# Fitting a nanobody to the loop and helix of a UPF0178 protein

A tyrosine sits in a loop of the target, UPF0178 protein CBF35_06670 from Bacilli, near a helix offering both nonpolar and acidic side chains. The starting nanobody meets the tyrosine's loop with CDR2, while CDR3 spans loop and helix.

Target sequence: MQIFIDGDACPVKEIIYEEALKRGMLVTLVTSISHHSNKELPKNVTVVYVDEGSDSADFKLVSLVKRGDLLITQDYGLASLVLSKGVRILHHLGYEYTQNNIGQMLESRYHGAQMRKSGQRTKGPKKFKQANRDNFMQALIELLEES

Starting nanobody: QVQLVESGGGSVQAGGSLRLSCAASGNTDSINQMGWFRQAPGKEREGVAALFTFPRSTYYADSVKGRFTVSLDNAKNTVYLQMNSLKPEDTALYYCAAGTSLLAGGALRESRFNYWGQGTQVTVSA

A model of the two together, with the target as the first chain:
Amino acid sequence: MQIFIDGDACPVKEIIYEEALKRGMLVTLVTSISHHSNKELPKNVTVVYVDEGSDSADFKLVSLVKRGDLLITQDYGLASLVLSKGVRILHHLGYEYTQNNIGQMLESRYHGAQMRKSGQRTKGPKKFKQANRDNFMQALIELLEES
Amino acid sequence: QVQLVESGGGSVQAGGSLRLSCAASGNTDSINQMGWFRQAPGKEREGVAALFTFPRSTYYADSVKGRFTVSLDNAKNTVYLQMNSLKPEDTALYYCAAGTSLLAGGALRESRFNYWGQGTQVTVSA
Repeated sequence: MQIFIDGDACPVKEIIYEEALKRGMLVTLVTSISHHSNKELPKNVTVVYVDEGSDSADFKLVSLVKRGDLLITQDYGLASLVLSKGVRILHHLGYEYTQNNIGQMLESRYHGAQMRKSGQRTKGPKKFKQANRDNFMQALIELLEES
Repeated sequence: QVQLVESGGGSVQAGGSLRLSCAASGNTDSINQMGWFRQAPGKEREGVAALFTFPRSTYYADSVKGRFTVSLDNAKNTVYLQMNSLKPEDTALYYCAAGTSLLAGGALRESRFNYWGQGTQVTVSA
């Protein structure tokens, strides 16, 4: 299992790096040059830069991922393209894409209903953001421990 | 604590139908999936069907696809298993299960489920 990150607007990259490093897993971050960071990355992380535009990252990720790999993305279009390849796919909110739920996830993005179970009821911005990170970490750890 | 109570088991002839129910009570806020497992005499327990509550999705063992349907009544915290076109091979003790896992992939694995009912017997005669 190798781990791939759709780097554009991924808020959980550091969680992925840390949990993958603990388990000796390789991480490939695919991102545009405009999102370049001088921040030092862990030894297990490789960065692949693509031209500006979401289609460039999507095409690159589709070409790189193989059966048994993990992809982290919020791009439902990209997720739908790679599902048939036997790739496991997590949203940064902690939800796993499957053939059975991809249509509902697209609908829920539009209508906001997908957020109800993850603490979407707004009691405060800080509590909502931490609950999202906790959900993602739990889902990620569960997935990585299965392999 | 979550408590699960199954009902609707019984005896039926091959080709018949049964509907199992499982009422969940207690601290159900953390439940992300509910499902059905079965154990035939002398065999290991196997996943039959599961429902992930958000995003709403359903998962079935290959042996029951097209014949069984899992559904959820949120208002009653009750999951159902509609079993159609029953076969003698479906004879088993059927367990309701509930879990806190967020992973929809591999949704029929026992490790995804933290709470278990006592089981209800389904017997299908030739």

All structures and outcomes here are model predictions, untested by experiment. Numbering runs sequentially along each chain, without an antibody scheme. Replacements are always in the binder, and each variant is compared with the baseline, the best design so far.

## Around CDR1 and CDR2

Does P55H raise, lower or preserve binding? The model says it lowers it. This CDR2 proline rests against target Y95, N101, Q104 and M105, and with histidine no reliable pose emerges. The larger, polar ring may fit poorly there.

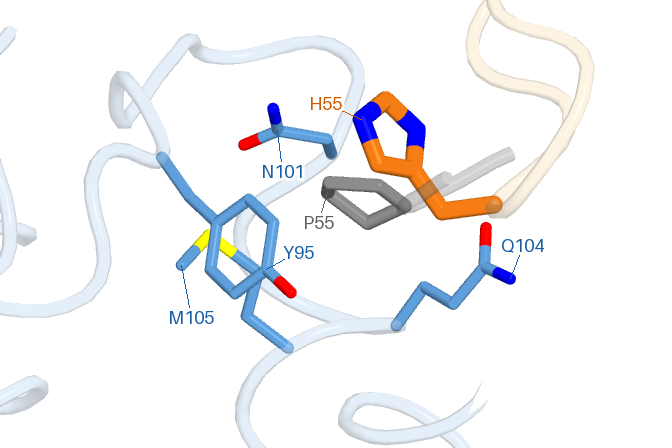
P55H overlaid on the baseline pose, with the old side chain gray, the new one orange and target Y95, N101, Q104 and M105 blue. In every panel, a dashed line is a polar contact in that particular model; the text goes by what most predictions agree on, which may be fewer bonds.

Would you regret ordering I31D? Probably; predicted binding gets worse. In CDR1, I31 hydrogen-bonds through its backbone to target K117. Aspartate might seem a natural partner for lysine, but the variant cannot be placed with confidence, and the old contact does not explain why.

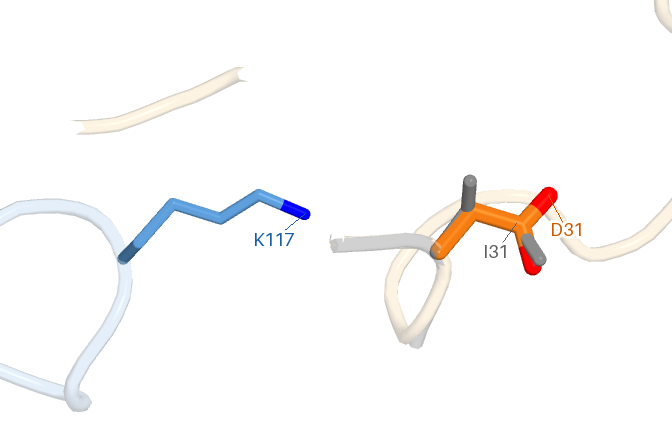
I31D overlaid on the baseline pose beside target K117.

Will P55H+G105R let the binder engage more strongly? No, less strongly, by prediction. The proline against target Y95 goes, along with a CDR3 glycine whose backbone bonds to target E96, and the pose becomes uncertain. Since P55H is unfavorable alone, this says little about the arginine.

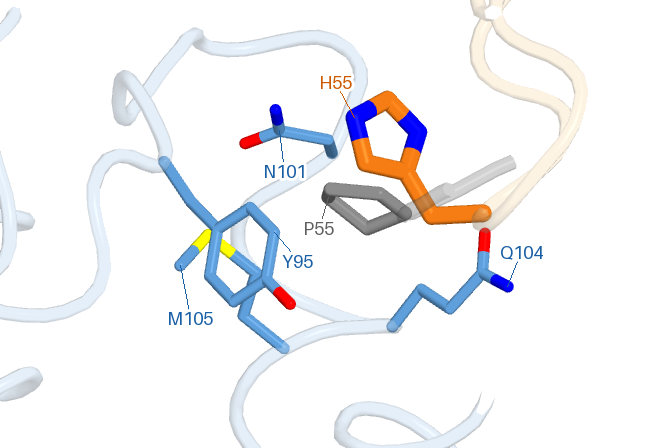
P55H from the paired variant, overlaid on the baseline pose near target Y95, N101, Q104 and M105.

What does P55N do to binding? It is predicted to lower it. Asparagine is smaller than histidine, yet it too yields no dependable pose. Its amide may be a poor substitute for proline's compact ring against target Y95 and M105.

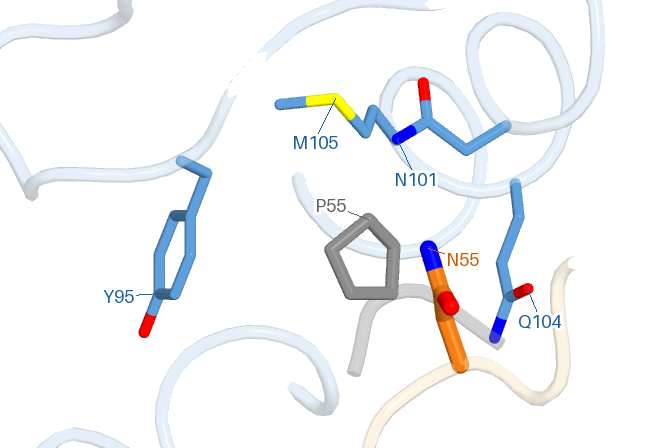
P55N overlaid on the baseline pose among target Y95, N101, Q104 and M105.

## The face formed by CDR2 and CDR3

Is S101R+L103I+R112Y an order you would regret? Probably; modelled binding weakens. In the baseline, binder S101 hydrogen-bonds to target E142, and binder L103 lies against A139, E142 and L143 on the target helix. Binder R112 forms a salt bridge with target E146, though near the target's like-charged R88. The variant has no trustworthy pose, and no single replacement can be blamed.

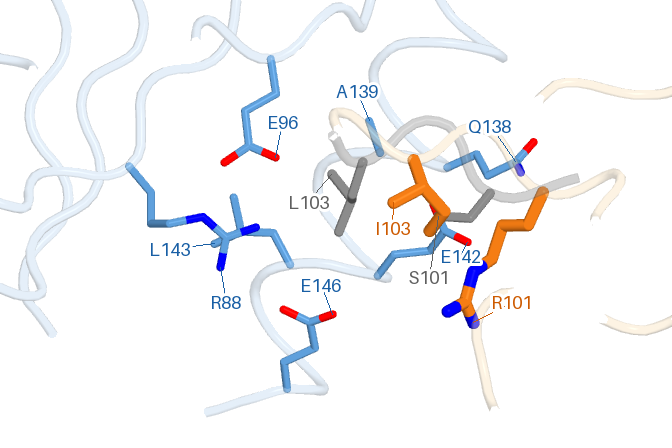
L103I and S101R overlaid on the baseline pose near target R88, A139, E142, L143 and E146.

Will A104R give a stronger hold? No, the predicted hold is weaker. Binder A104 bonds to target E96 through its backbone, and with arginine the model finds no convincing arrangement. Such a close approach may leave little room for a long side chain.

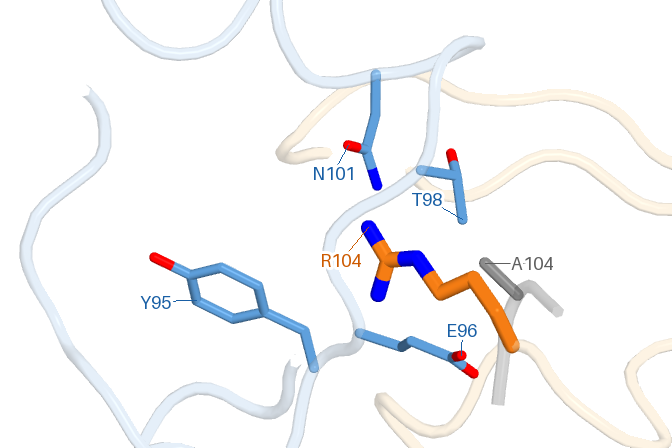
A104R with target Y95, E96, T98 and N101.

Does R56N raise, lower or preserve binding? It roughly preserves it in the model. In CDR2, R56 only grazes target N100, N101 and Q104. Asparagine gains a backbone hydrogen bond to Q104, while binder P55 loses its packing against target N101. These changes may cancel, and the starting design remains the baseline.

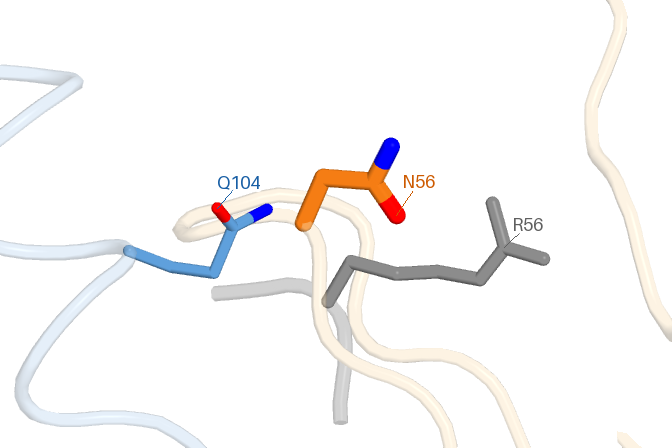
R56N beside target Q104.

Would ordering L102F+L103I+G105S bring regret? Probably; computed binding declines. The binder's leucines cover target N135, A139, E142 and L143, and its glycine bonds to target E96. After the replacements, the binder's placement is unclear. Altered shapes could disturb the fit along the helix, but their effects cannot be separated.

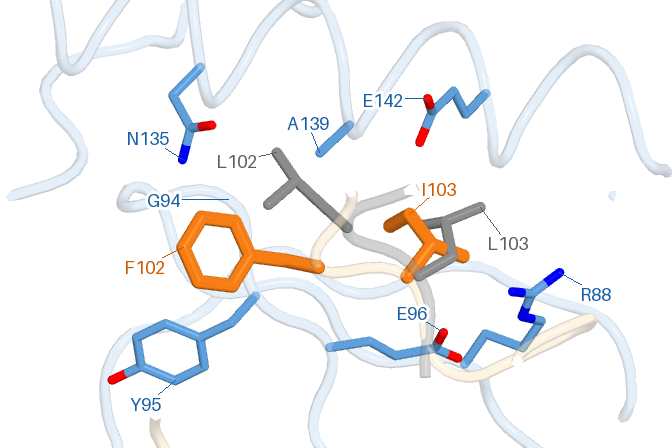
L103I and L102F with target Y95, E96, N135, A139 and E142.

Will S57A let the binder engage more strongly? Yes, the model expects so. Like serine, alanine at this CDR2 position sits against target N100 and N101, so the contacts do not explain the gain. Perhaps it avoids burying an unpaired hydroxyl. S57A joins the baseline.

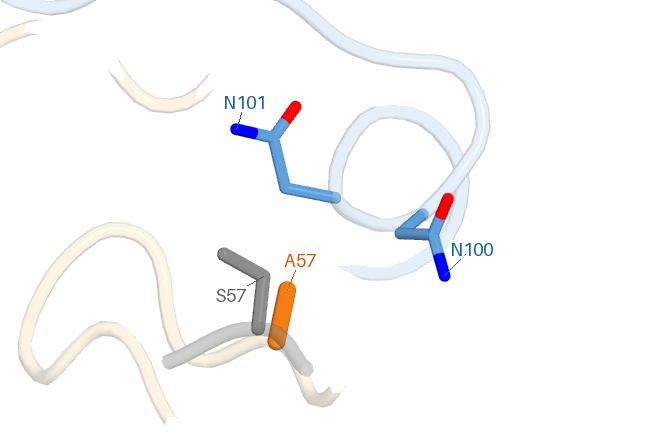
S57A beside target N100 and N101.

## CDR3 between the target's loop and helix

Which way does L102R+A104G move binding? Upward, by prediction. Binder L102 touches target N135, Q138 and A139, whereas arginine lies against G94, Y95 and N135 and hydrogen-bonds to Y95. Binder G104 keeps the backbone bond to target E96, and binder R112 gains a salt bridge with target E142. Arginine's long stem and polar tip may suit this mixed surface, though neither replacement is tested alone. Both carry forward.

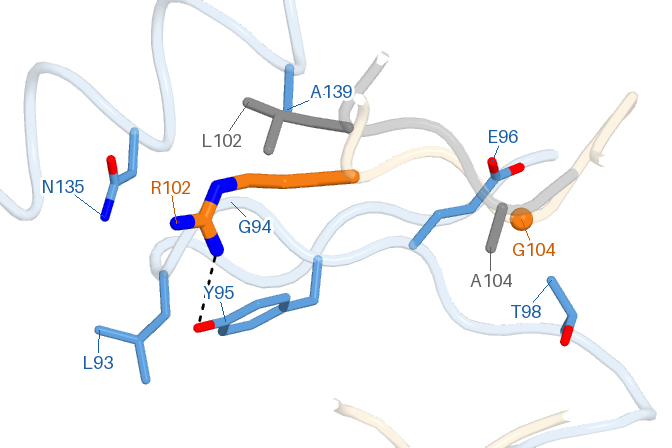
L102R and A104G with target G94, Y95, E96, N135 and A139.

Would you regret ordering L103E? Very likely; predicted binding gets far worse. Leucine nestles against target A139, E142 and L143, while glutamate leaves no credible pose. A negative charge is probably unwelcome against nonpolar side chains and beside the acidic E142.

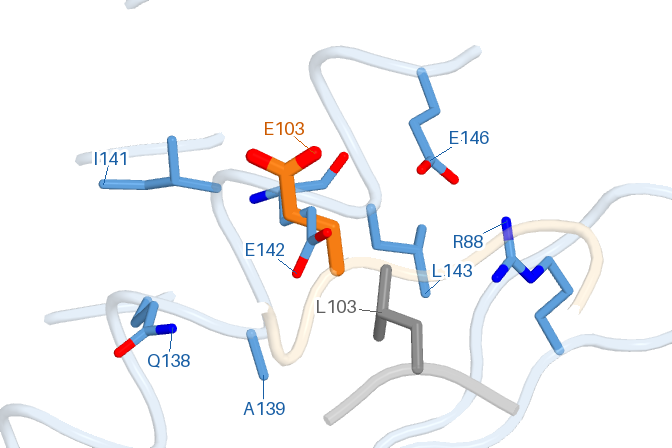
L103E overlaid on the baseline pose near target A139, E142, L143 and E146.

Will G105R alone strengthen engagement? Yes, according to the model. The backbone bond to target E96 survives, and the new side chain lies against target R88. Arginines can stack despite their like charges, which may help here. Binder R102 also gains packing against target Q138 and A139 and a backbone bond to E142. Meanwhile, binder L103 loses touch with A139, and binder R112 loses its bridge to E142. G105R enters the baseline.

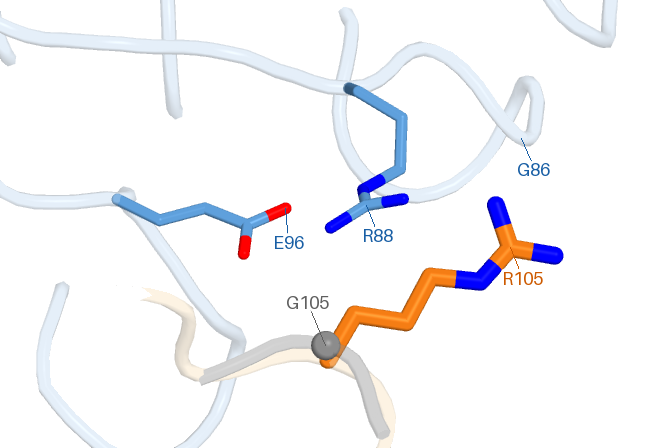
G105R with target G86, R88 and E96.

## Across the CDRs

Does Q33E raise, lower or preserve binding? It lowers predicted binding. Neither residue at this CDR1 position touches the target steadily, so the effect seems indirect. Binder R105 trades its backbone bond to target E96 for packing, and binder R109 loses its salt bridge with target E146. New contacts from binder R56 and R102, and the separation of binder R112 from target R88, apparently fail to compensate.

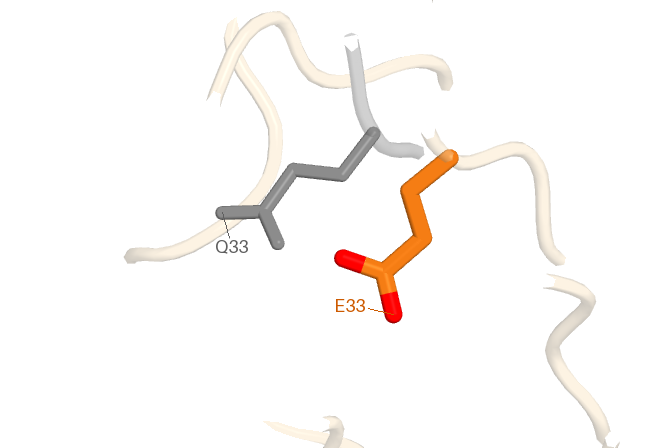
Q33E, with no target residue close enough to draw.

Is P55S+T100N+F113Y an order you would regret? No, modelled binding improves. The pose shifts: binder S55 keeps proline's contact with target Y95, but not those with N101 and M105. Binder F54 leaves Y95 for target A131, N132 and N135, and binder A57 leaves target N100 and N101. In CDR3, T100N gives up a backbone bond to target Q138, while position 113 has no lasting contact before or after. The new seat for F54 may help, but no replacement earns individual credit. All three join the baseline.

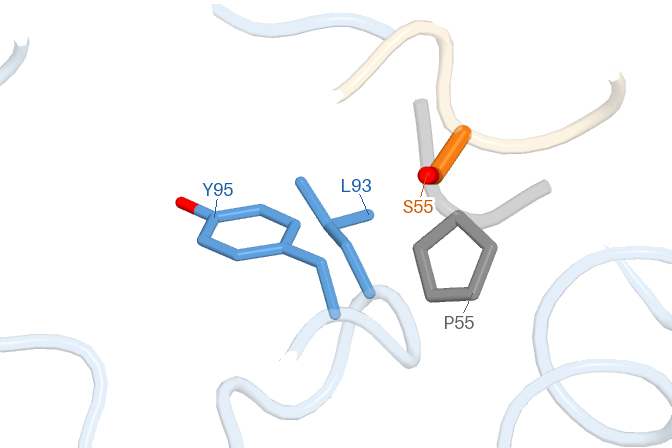
P55S near target L93 and Y95, with the previous binder overlaid on the new pose.

Will L103W let the binder engage more strongly? No, far less strongly, the model predicts. Leucine in this baseline touches target A139, E142 and L143, and tryptophan gives no reliable placement. Its broad ring is probably too large, suggesting that nonpolar character alone is insufficient.

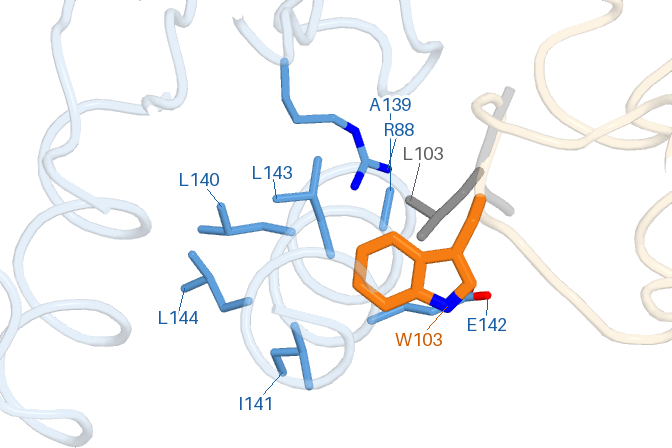
L103W overlaid on the baseline pose near target R88, A139, E142 and L143.

## The whole interface

The best design carries S57A+L102R+A104G+G105R+P55S+T100N+F113Y. Its interface is confidently modelled, and its predicted binding is far better than that of the starting nanobody.

Final nanobody: QVQLVESGGGSVQAGGSLRLSCAASGNTDSINQMGWFRQAPGKEREGVAALFTFSRATYYADSVKGRFTVSLDNAKNTVYLQMNSLKPEDTALYYCAAGNSRLGRGALRESRYNYWGQGTQVTVSA

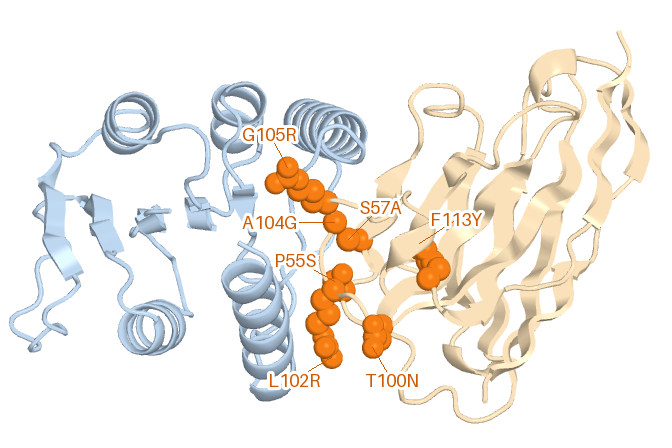
The final complex, with the target pale blue, the binder pale orange and side chains that differ from the start as orange spheres.

Along the target helix, the predictions favor leucine at binder position 103, against target A139, E142 and L143. Polar partners surround it: binder S101 hydrogen-bonds to target E142, binder R102 to target N135, and binder R112 pairs with target E142 and E146. They also favor a small residue at binder 104 and arginine at 105, with both backbones bonded to target E96.

In CDR2, they favor small side chains at 55 and 57 beside target Y95, with binder F54 against the helix. Binder Y59, Y60 and K65 hold the target loop around N100. Support for binder S55, R102 and G104 comes only from combined replacements.

The predictions argue against glutamate or tryptophan at binder 103 above all, and also against arginine at 104, histidine or asparagine at 55, and the acidic CDR1 replacements I31D and Q33E.